Design review of a nanobody against a glutamine amidotransferase domain

The target is a glutamine amidotransferase domain-containing protein from Actinomycetes, and the sequence here may be a single domain of it. The binding site consists mostly of loops, with a few residues from helices.

Target sequence: MTLVGVTQRSLPPDRSGERRYALDARWFPFLAACGLTPVPLPNDADLAVRTASAAGLRGVLLTGGDDLAEYGGPTPERDAAELRLLRWALDAGLPVLGVCRGMQVILRAHGAALVPVDGHVAVRHTVVTAGGGRREVNSYHRMAARSVPAPLEATARCGDVIEAVRHRTARVAGVMWHPEREPVPHPEDVRAVRGLLGGGDR

Starting nanobody (VHH, 118 residues): QWQLVESGGGLVQAGGSLRLSCTASGFTISTTSNGWYRQTAGNEREWVAFILRNGKTYYADSVKGRFTISRDNAKNTVYLQMNSLKPEDTAVYYCAAFRLSGEGKEHWGQGTPVTVSS

Predicted complex (target, then binder):
């Protein structure tokens, strides 16, 4: 059983002042198809890392959500928890996958500039992988990178917009599309996620 | 009912100025990022300027230095100050409210035409 931590949205307080987390329900069947068991993590940096360590998590998935705090998002505690989890995973040699917002966390943690882009919200578009393969993916973002600094490298593009990255030496990757939102998990997404987050017992 | 209503468009001579306004009703403008777009006949709508929830601004290269986006939260209104106008700025201008992630509801105005005569 490969346990992976998944980050969650922090919802605004409800009418009674209560604060709740939320995770897209589609993550559970998608991760099951990848042979992974999700452990939702709190948006408190100390508790998130304590949970990850105590549970023996084998990797971390940074999920989608509202804008990063740096870009005016209202939940800076999530950003703080995710940066701490990224650091913890890097120090432990454990894999990290960032999805959409989560890829932007990885990009910003490495100093990559995000710029406005047109035509990338609520569409499907073709990405071209580093090997020349082409694939249609969903898209839900208005900001993206057009270049990345070392040690990151682009692994997929739509035009000059970077849609996927990997770290050259650590097991860290990001995609700007949402594999969990496809009606049927795409075989290439399942293979990539399983390969990154799954079964690294060696 | 959530709406964005643009105003301030019209006819202006090259080199002149206009100030576009976009007033939100049914939601609070400061809870979203806001943008101005423009569209000429037969072309795709193009991005002009963004103002983020935290006040950071971004501009298309074609307008940088000439246009300024701003927001007045008390009036629930986003502005586009357009200076040094050129005939190529002639377009229908639309405002939008959105999140950068593309999540949540996206709101668009009906557009306000701007014509810059030579």
């Amino acid at each position: 059983m490969t346990l992976v931590g998944v980050t969650q949205r922090s919802l605004p307080p409800d009418r009674s002042g209560e604060r709740r987390y939320a995770l897209d329900a589609r993550w559970f069947p998608f991760l099951a198809a990848c042979g992974l068991t999700p452990v939702p993590l709190p948006n408190d940096a100390d508790l998130a890392v304590r949970t990850a360590s105590a549970a023996g998590l084998r990797g971390v998935l940074l999920t989608g959500g509202d804008d990063l705090a740096e870009y005016g998002g209202p939940t800076p505690e999530r950003d703080a928890a995710e940066l701490r989890l990224l650091r913890w995973a890097l120090d432990a040699g454990l894999p990290v996958l960032g999805v959409c917002r989560g890829m932007q966390v990885i990009l910003r943690a490495h100093g990559a500039a995000l710029v406005p882009v047109d035509g990338h919200v609520a569409v499907r578009h073709t990405v071209v992988t580093a090997g020349g393969g082409r694939r249609e993916v969903n898209s839900y973002h208005r900001m993206a990178a057009r270049s990345v600094p070392a040690p990151l490298e682009a692994t997929a593009r739509c035009g000059d917009v970077i849609e996927a990255v990997r770290h050259r030496t650590a097991r860290v990757a990001g995609v700007m599309w949402h594999p969990e939102r496809e009606p049927v998990p795409h075989p290439e997404d399942v293979r990539a996620v399983r390969g990154l987050l799954g079964g690294g017992d060696r | 009912q959530w709406q964005l209503v643009e105003s301030g468009g019209g006819l202006v001579q090259a080199g002149g100025s206009l100030r576009l306004s976009c007033t939100a009703s049914g939601f609070t403008i400061s809870t979203t990022s806001n943008g101005w777009y423009r569209q000429t006949a037969g072309n795709e709508r193009e991005w002009v300027a963004f103002i983020l929830r935290n006040g950071k601004t971004y501009y298309a290269d074609s307008v940088k230095g000439r246009f300024t986006i701003s927001r007045d939260n008390a009036k629930n209104t986003v502005y586009l100050q357009m200076n040094s106008l050129k005939p190529e700025d002639t377009a229908v201008y639309y405002c939008a409210a959105f999140r950068l992630s593309g999540e949540g509801k996206e709101h668009w105005g009906q557009g306000t035409p701007v014509t810059v005569s030579s």

Numbering is sequential along each chain and follows no antibody scheme. On the target, the site includes acidic Asp66 and Asp67, basic Arg9, Arg142 and Arg181, and the more hydrophobic Tyr71, Pro116 and Met143. The nanobody meets it through CDR2, CDR3 and part of the framework. Structures and outcomes alike are computed rather than measured, with each effect judged by comparing predicted interfaces. Every design is made from and compared with the working design, meaning the best so far.

Swapping the binder's Glu103 to Thr, in CDR3, gives a design predicted to bind far more weakly. The glutamate forms salt bridges with target Arg9 and Arg181, and it lies against Gly65 and hydrogen bonds to that residue's backbone. With threonine, the nanobody cannot be placed reliably on the target. A short, neutral side chain probably has neither the reach nor the charge to hold the arginines.

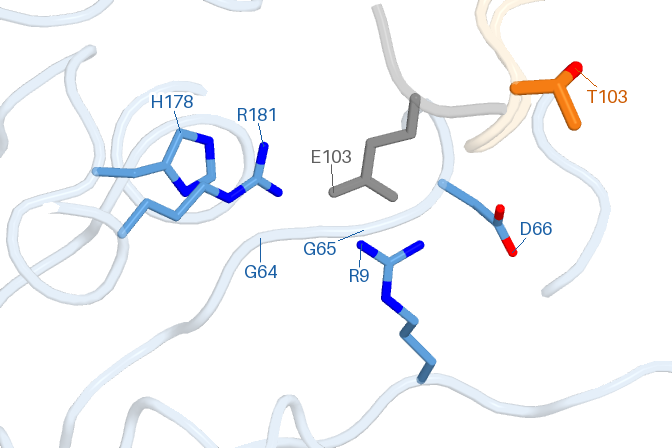
Glu103 to Thr near target Arg9, Gly65 and Arg181, with the old side chain gray, the new one orange and target residues blue. These views use one predicted model apiece and draw its polar contacts as dashes; the description keeps to bonds found in a majority of the models.

With Glu103 to Trp, the binder is also predicted to bind far more weakly, and no dependable complex emerges. Tryptophan has plenty of reach and can stack against arginine, but it is bulky and uncharged. Taken with the threonine result, this suggests that target Arg9 and Arg181 call for a carboxylate. Glu103 stays.

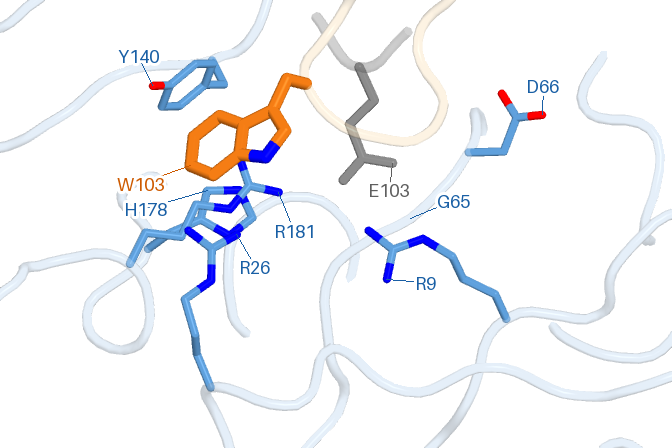
Glu103 to Trp, overlaid on the earlier pose, with target Arg9, Tyr140 and Arg181.

In CDR2, the binder's Leu52 to Asn leaves the nanobody predicted to bind much more weakly. Leucine rests against the ring of target Tyr71, while the asparagine design has no trustworthy placement. The side chains are similar in size, so polarity is the likely problem: an amide gives up favorable contact with water when it is pressed against an aromatic surface. The swap is dropped.

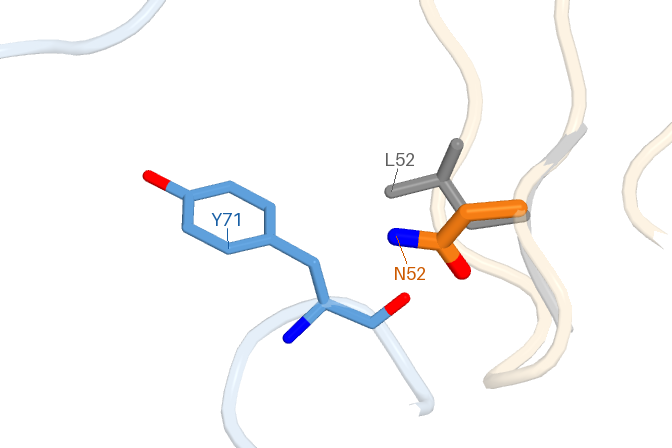
Leu52 to Asn, overlaid on the earlier pose, beside target Tyr71.

A design taking Arg53 to Lys, also in the binder's CDR2, is predicted to bind more weakly. Arginine makes salt bridges with both Asp66 and Asp67 of the target and sits against Gly72. Lysine keeps the positive charge, yet the position of the nanobody becomes uncertain. Arginine's broad guanidinium group may span the neighboring aspartates in a way that a single amino group cannot. Arg53 is retained.

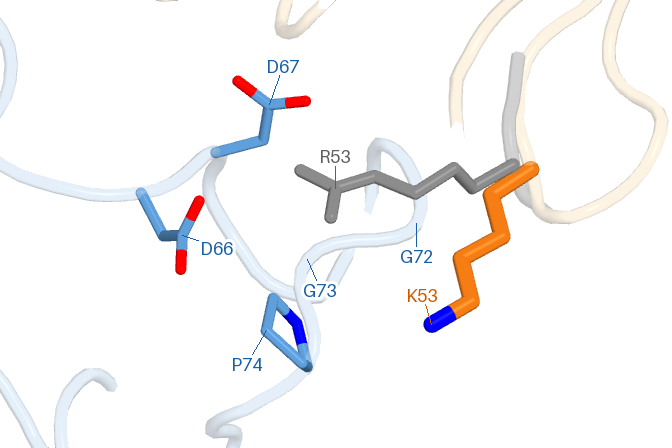
Arg53 to Lys with target Asp66, Asp67 and Gly72.

After a swap of Glu106 to Asp in CDR3, the nanobody is predicted to bind more tightly. Both acids form a salt bridge with target Arg142, aspartate doing so with a side chain shorter by one carbon. Elsewhere, binder Tyr58 gains contact with target Tyr71, and framework Tyr37 loses its hydrogen bond to target Arg142. The shorter acid may hold the charge pair with less flexibility, though the contacts do not settle the cause. This becomes the working design, and Asp106 is carried forward.

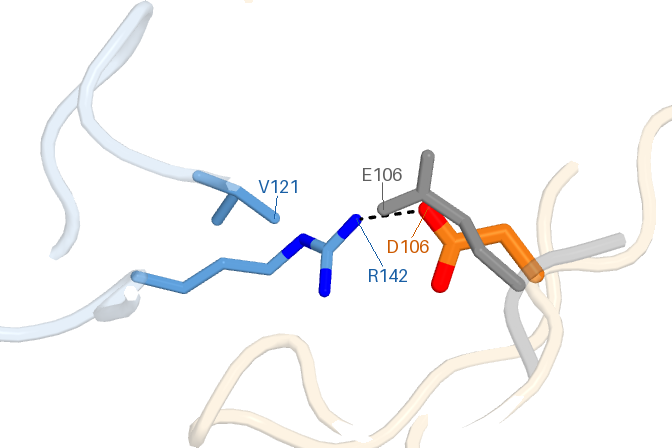
Glu106 to Asp with target Val121 and Arg142.

The next design combines Asn54 to Asp in CDR2 with Phe98 to Leu in CDR3, and it is predicted to bind more weakly. Asn54 hydrogen bonds to the backbone of target Glu70 and lies against Gly72, whereas aspartate only grazes Glu70. Leucine keeps the contact that Phe98 makes with target Arg142. Binder Ser101 draws closer to target Asp66 and Asp67, but binder Tyr58 and Leu100 lose their packing against target Met143 and Asp67, respectively. Replacing a hydrogen bond donor with a negative charge beside an acidic loop is a plausible cost, but neither swap is tested alone. Both are set aside.

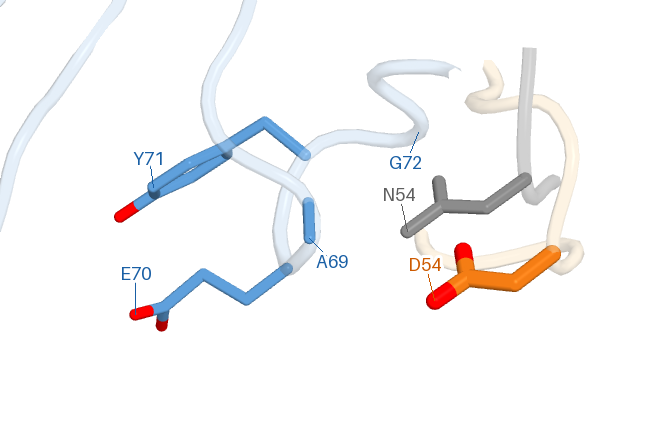
Asn54 to Asp with target Glu70, Tyr71 and Gly72.

Pairing Tyr58 to Gly in CDR2 with Leu100 to Tyr in CDR3 yields a binder predicted to bind far more weakly. In the working design, Tyr58 covers target Tyr71, Pro116 and Met143. Leu100 fits against target Asp67 and Met143, and its backbone hydrogen bonds to Asp67 and the backbone of Arg142. The new design has no reliable pose. Glycine removes a broad packing surface and tyrosine may crowd the leucine's space, so either or both could be responsible. Neither is kept.

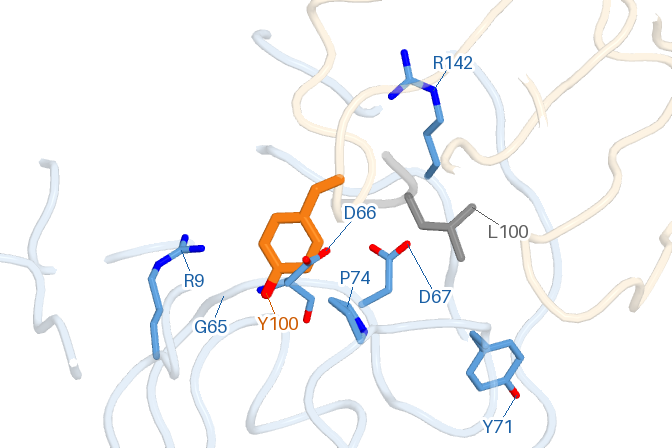
Leu100 to Tyr, overlaid on the earlier pose, among target Asp67, Tyr71 and Arg142.

When the swap is Arg53 to Trp, the nanobody is predicted to bind much more weakly, and its placement is unresolved. An indole ring cannot replace the salt bridges to target Asp66 and Asp67, and it may fit poorly beside Gly72. The setback is larger than with lysine, which is consistent with charge mattering here as well as shape. The working design is unchanged.

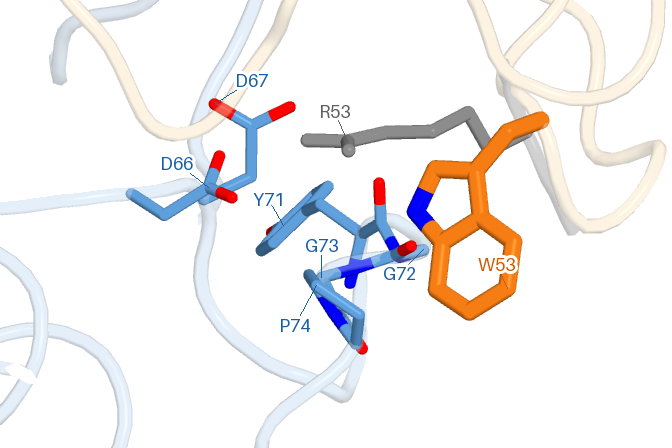
Arg53 to Trp, overlaid on the earlier pose, with target Asp66, Asp67 and Gly72.

Made together in the binder's CDR2, Arg53 to Ser and Asn54 to Asp give a design predicted to bind far more weakly. No convincing complex is found. Serine cannot supply the salt bridges to target Asp66 and Asp67, and the aspartate side chain cannot donate a hydrogen bond to the Glu70 backbone. The pair also turns from positive to negative while facing an acidic surface, so repulsion is likely. The share of each swap is unknown, and both are discarded.

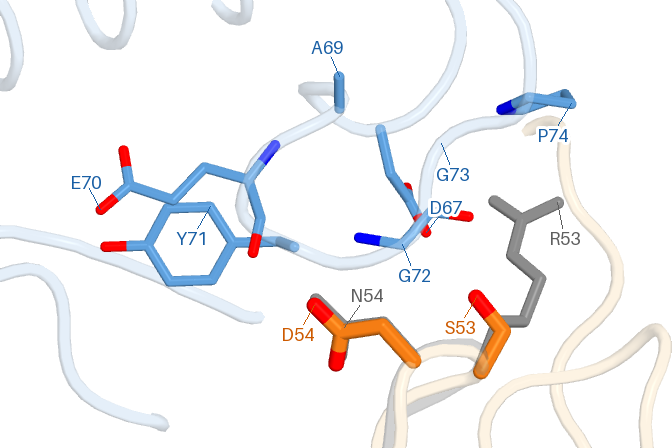
Arg53 to Ser and Asn54 to Asp, overlaid on the earlier pose, with target Asp67, Glu70 and Gly72.

The binder with Leu100 to Lys in CDR3 is predicted to bind much more weakly. Leucine nestles between target Asp67 and Met143, while the lysine design cannot be positioned with confidence. Asp67 might look like a partner for lysine, but target Arg142 is also close. The spot probably suits a compact hydrophobic side chain better than a long, charged one, and Leu100 stays.

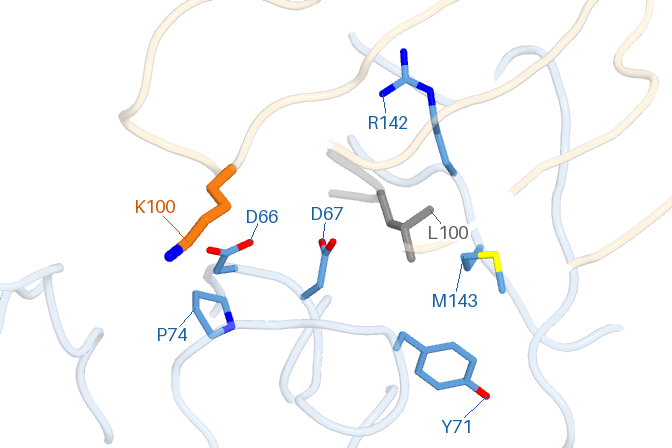
Leu100 to Lys, overlaid on the earlier pose, with target Asp67, Arg142 and Met143.

Taking the binder's Leu52 to Ile produces a design predicted to bind more weakly. Isoleucine still touches target Tyr71, but its neighbors shift: binder Asn54 trades packing against target Gly72 for Tyr71, and binder Tyr58 loses Tyr71. Branching nearer the backbone may alter how CDR2 settles around the ring. The penalty is smaller than with asparagine, suggesting that hydrophobicity meets only part of the need. Leucine is retained.

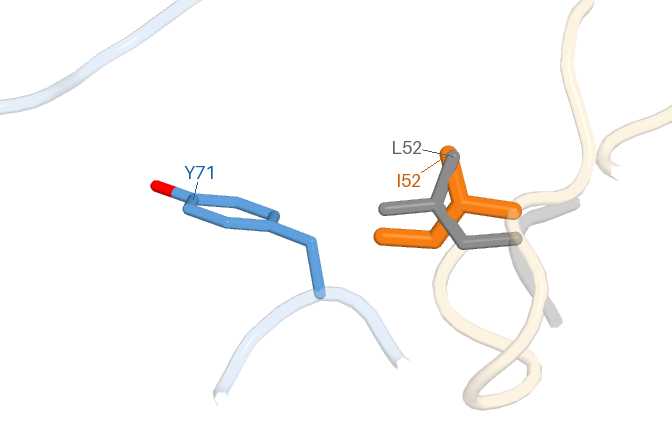
Leu52 to Ile beside target Tyr71.

With Asp106 to Tyr in CDR3, the design is predicted to bind far more weakly. The swap removes the acid that pairs with target Arg142, and no reliable arrangement of the complex remains. Since glutamate and aspartate both make that salt bridge, the lost charge is the likeliest cause, although the ring's bulk may add to it. Asp106 remains.

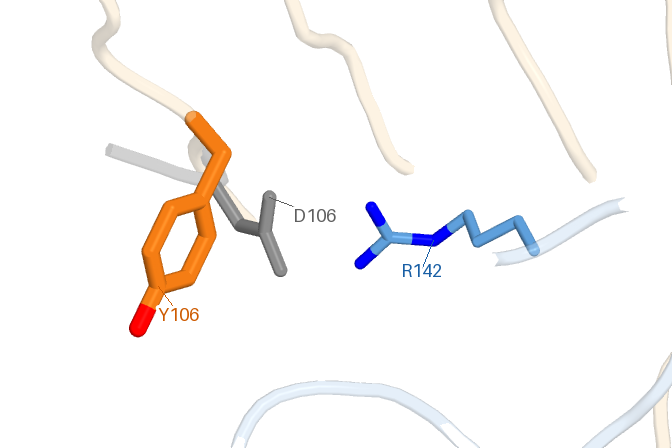
Asp106 to Tyr, overlaid on the earlier pose, beside target Arg142.

A swap of Tyr58 to Arg in CDR2 leaves the binder predicted to bind much more weakly. Tyrosine lies across target Tyr71, Pro116 and Met143, whereas the arginine design's pose is too uncertain to interpret. This largely nonpolar patch probably favors a ring and offers little to offset a partly buried charge. The working design keeps Tyr58.

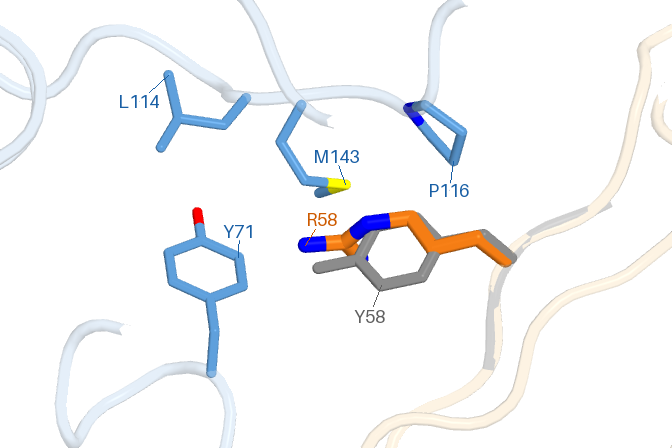
Tyr58 to Arg, overlaid on the earlier pose, with target Tyr71, Leu114, Pro116 and Met143.

Combining Arg99 to Lys with Ser101 to Asn, both in CDR3, gives a nanobody predicted to bind more tightly. Lysine preserves the salt bridge to target Asp66 and the backbone hydrogen bond to Arg142, and it also packs against Asp66. Binder position 101 gives up a backbone hydrogen bond to target Asp67, but the asparagine reaches target Cys100 and hydrogen bonds to Gln104. Next door, binder Gly102 forms a hydrogen bond with target Tyr140, backbone to backbone. Binder Phe50 and Arg53 gain packing against target Arg142 and Asp67, respectively, while Tyr58 loses target Tyr71. The longer amide may help by engaging more of the site, but the gain cannot be assigned to either swap alone. Both enter the working design.

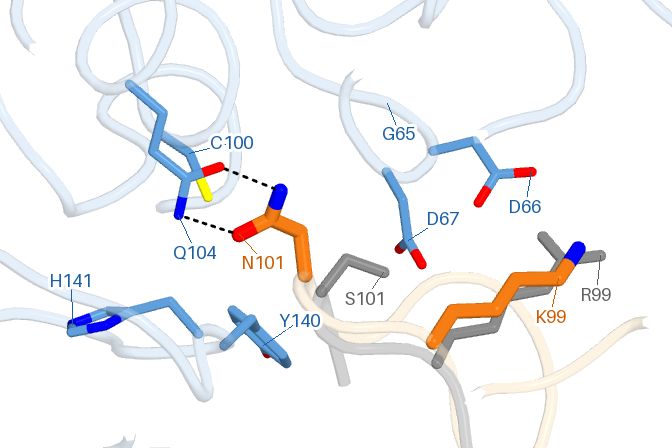
Arg99 to Lys and Ser101 to Asn with target Asp66, Cys100, Gln104 and Tyr140.

A design with Phe50 to Leu in CDR2 and Lys99 to Val in CDR3 is predicted to bind far more weakly. Phe50 rests on target Pro116 and Arg142, and Lys99 engages target Asp66 and Arg142. Their replacements lose those contacts and merely brush target Tyr71. Binder Leu100 also parts from Tyr71, and Asn101 from target Cys100, suggesting that the nanobody shifts as a whole. The missing ring, the missing charge or both may be the cause, and neither swap is adopted.

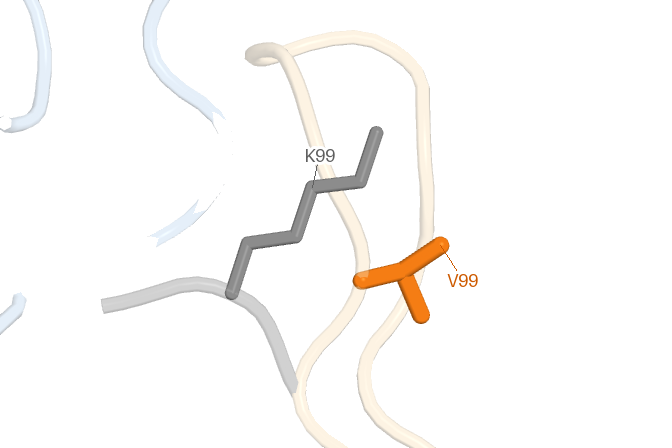
Lys99 to Val, with the old binder overlaid on the new pose and no target residue near enough to draw.

The best design overall carries Arg99 to Lys, Ser101 to Asn and Glu106 to Asp, all in CDR3. It is predicted to bind far more tightly than the starting nanobody, with moderate confidence in the modelled interface.

Final sequence: QWQLVESGGGLVQAGGSLRLSCTASGFTISTTSNGWYRQTAGNEREWVAFILRNGKTYYADSVKGRFTISRDNAKNTVYLQMNSLKPEDTAVYYCAAFKLNGEGKDHWGQGTPVTVSS

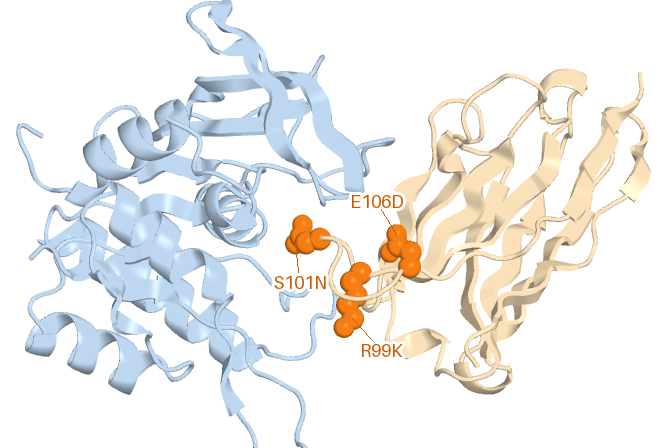
The whole final complex, with the target pale blue, the binder pale orange and side chains that differ from the start as orange spheres.

The predictions favor a binder that matches each charged patch on this target. That means glutamate at binder position 103 for target Arg9 and Arg181, aspartate in preference to glutamate at 106 for Arg142, and arginine in preference to lysine at 53 for Asp66 and Asp67. Lys99 and Asn101 are favored as a pair, holding target Asp66 while reaching Cys100 and Gln104.

Around target Tyr71, Pro116 and Met143, they favor leucine at binder positions 52 and 100 and tyrosine at 58. The binder's Phe50, Asn54 and Phe98 also look worth keeping, though the evidence comes only from paired swaps. The changes to avoid are removing a paired charge, placing polar or charged side chains at the hydrophobic positions and, probably, adding an acid beside the target's acidic loop. The predicted gains come from modest swaps that preserve charge or polarity, but even close substitutes are disfavored at positions 52 and 53.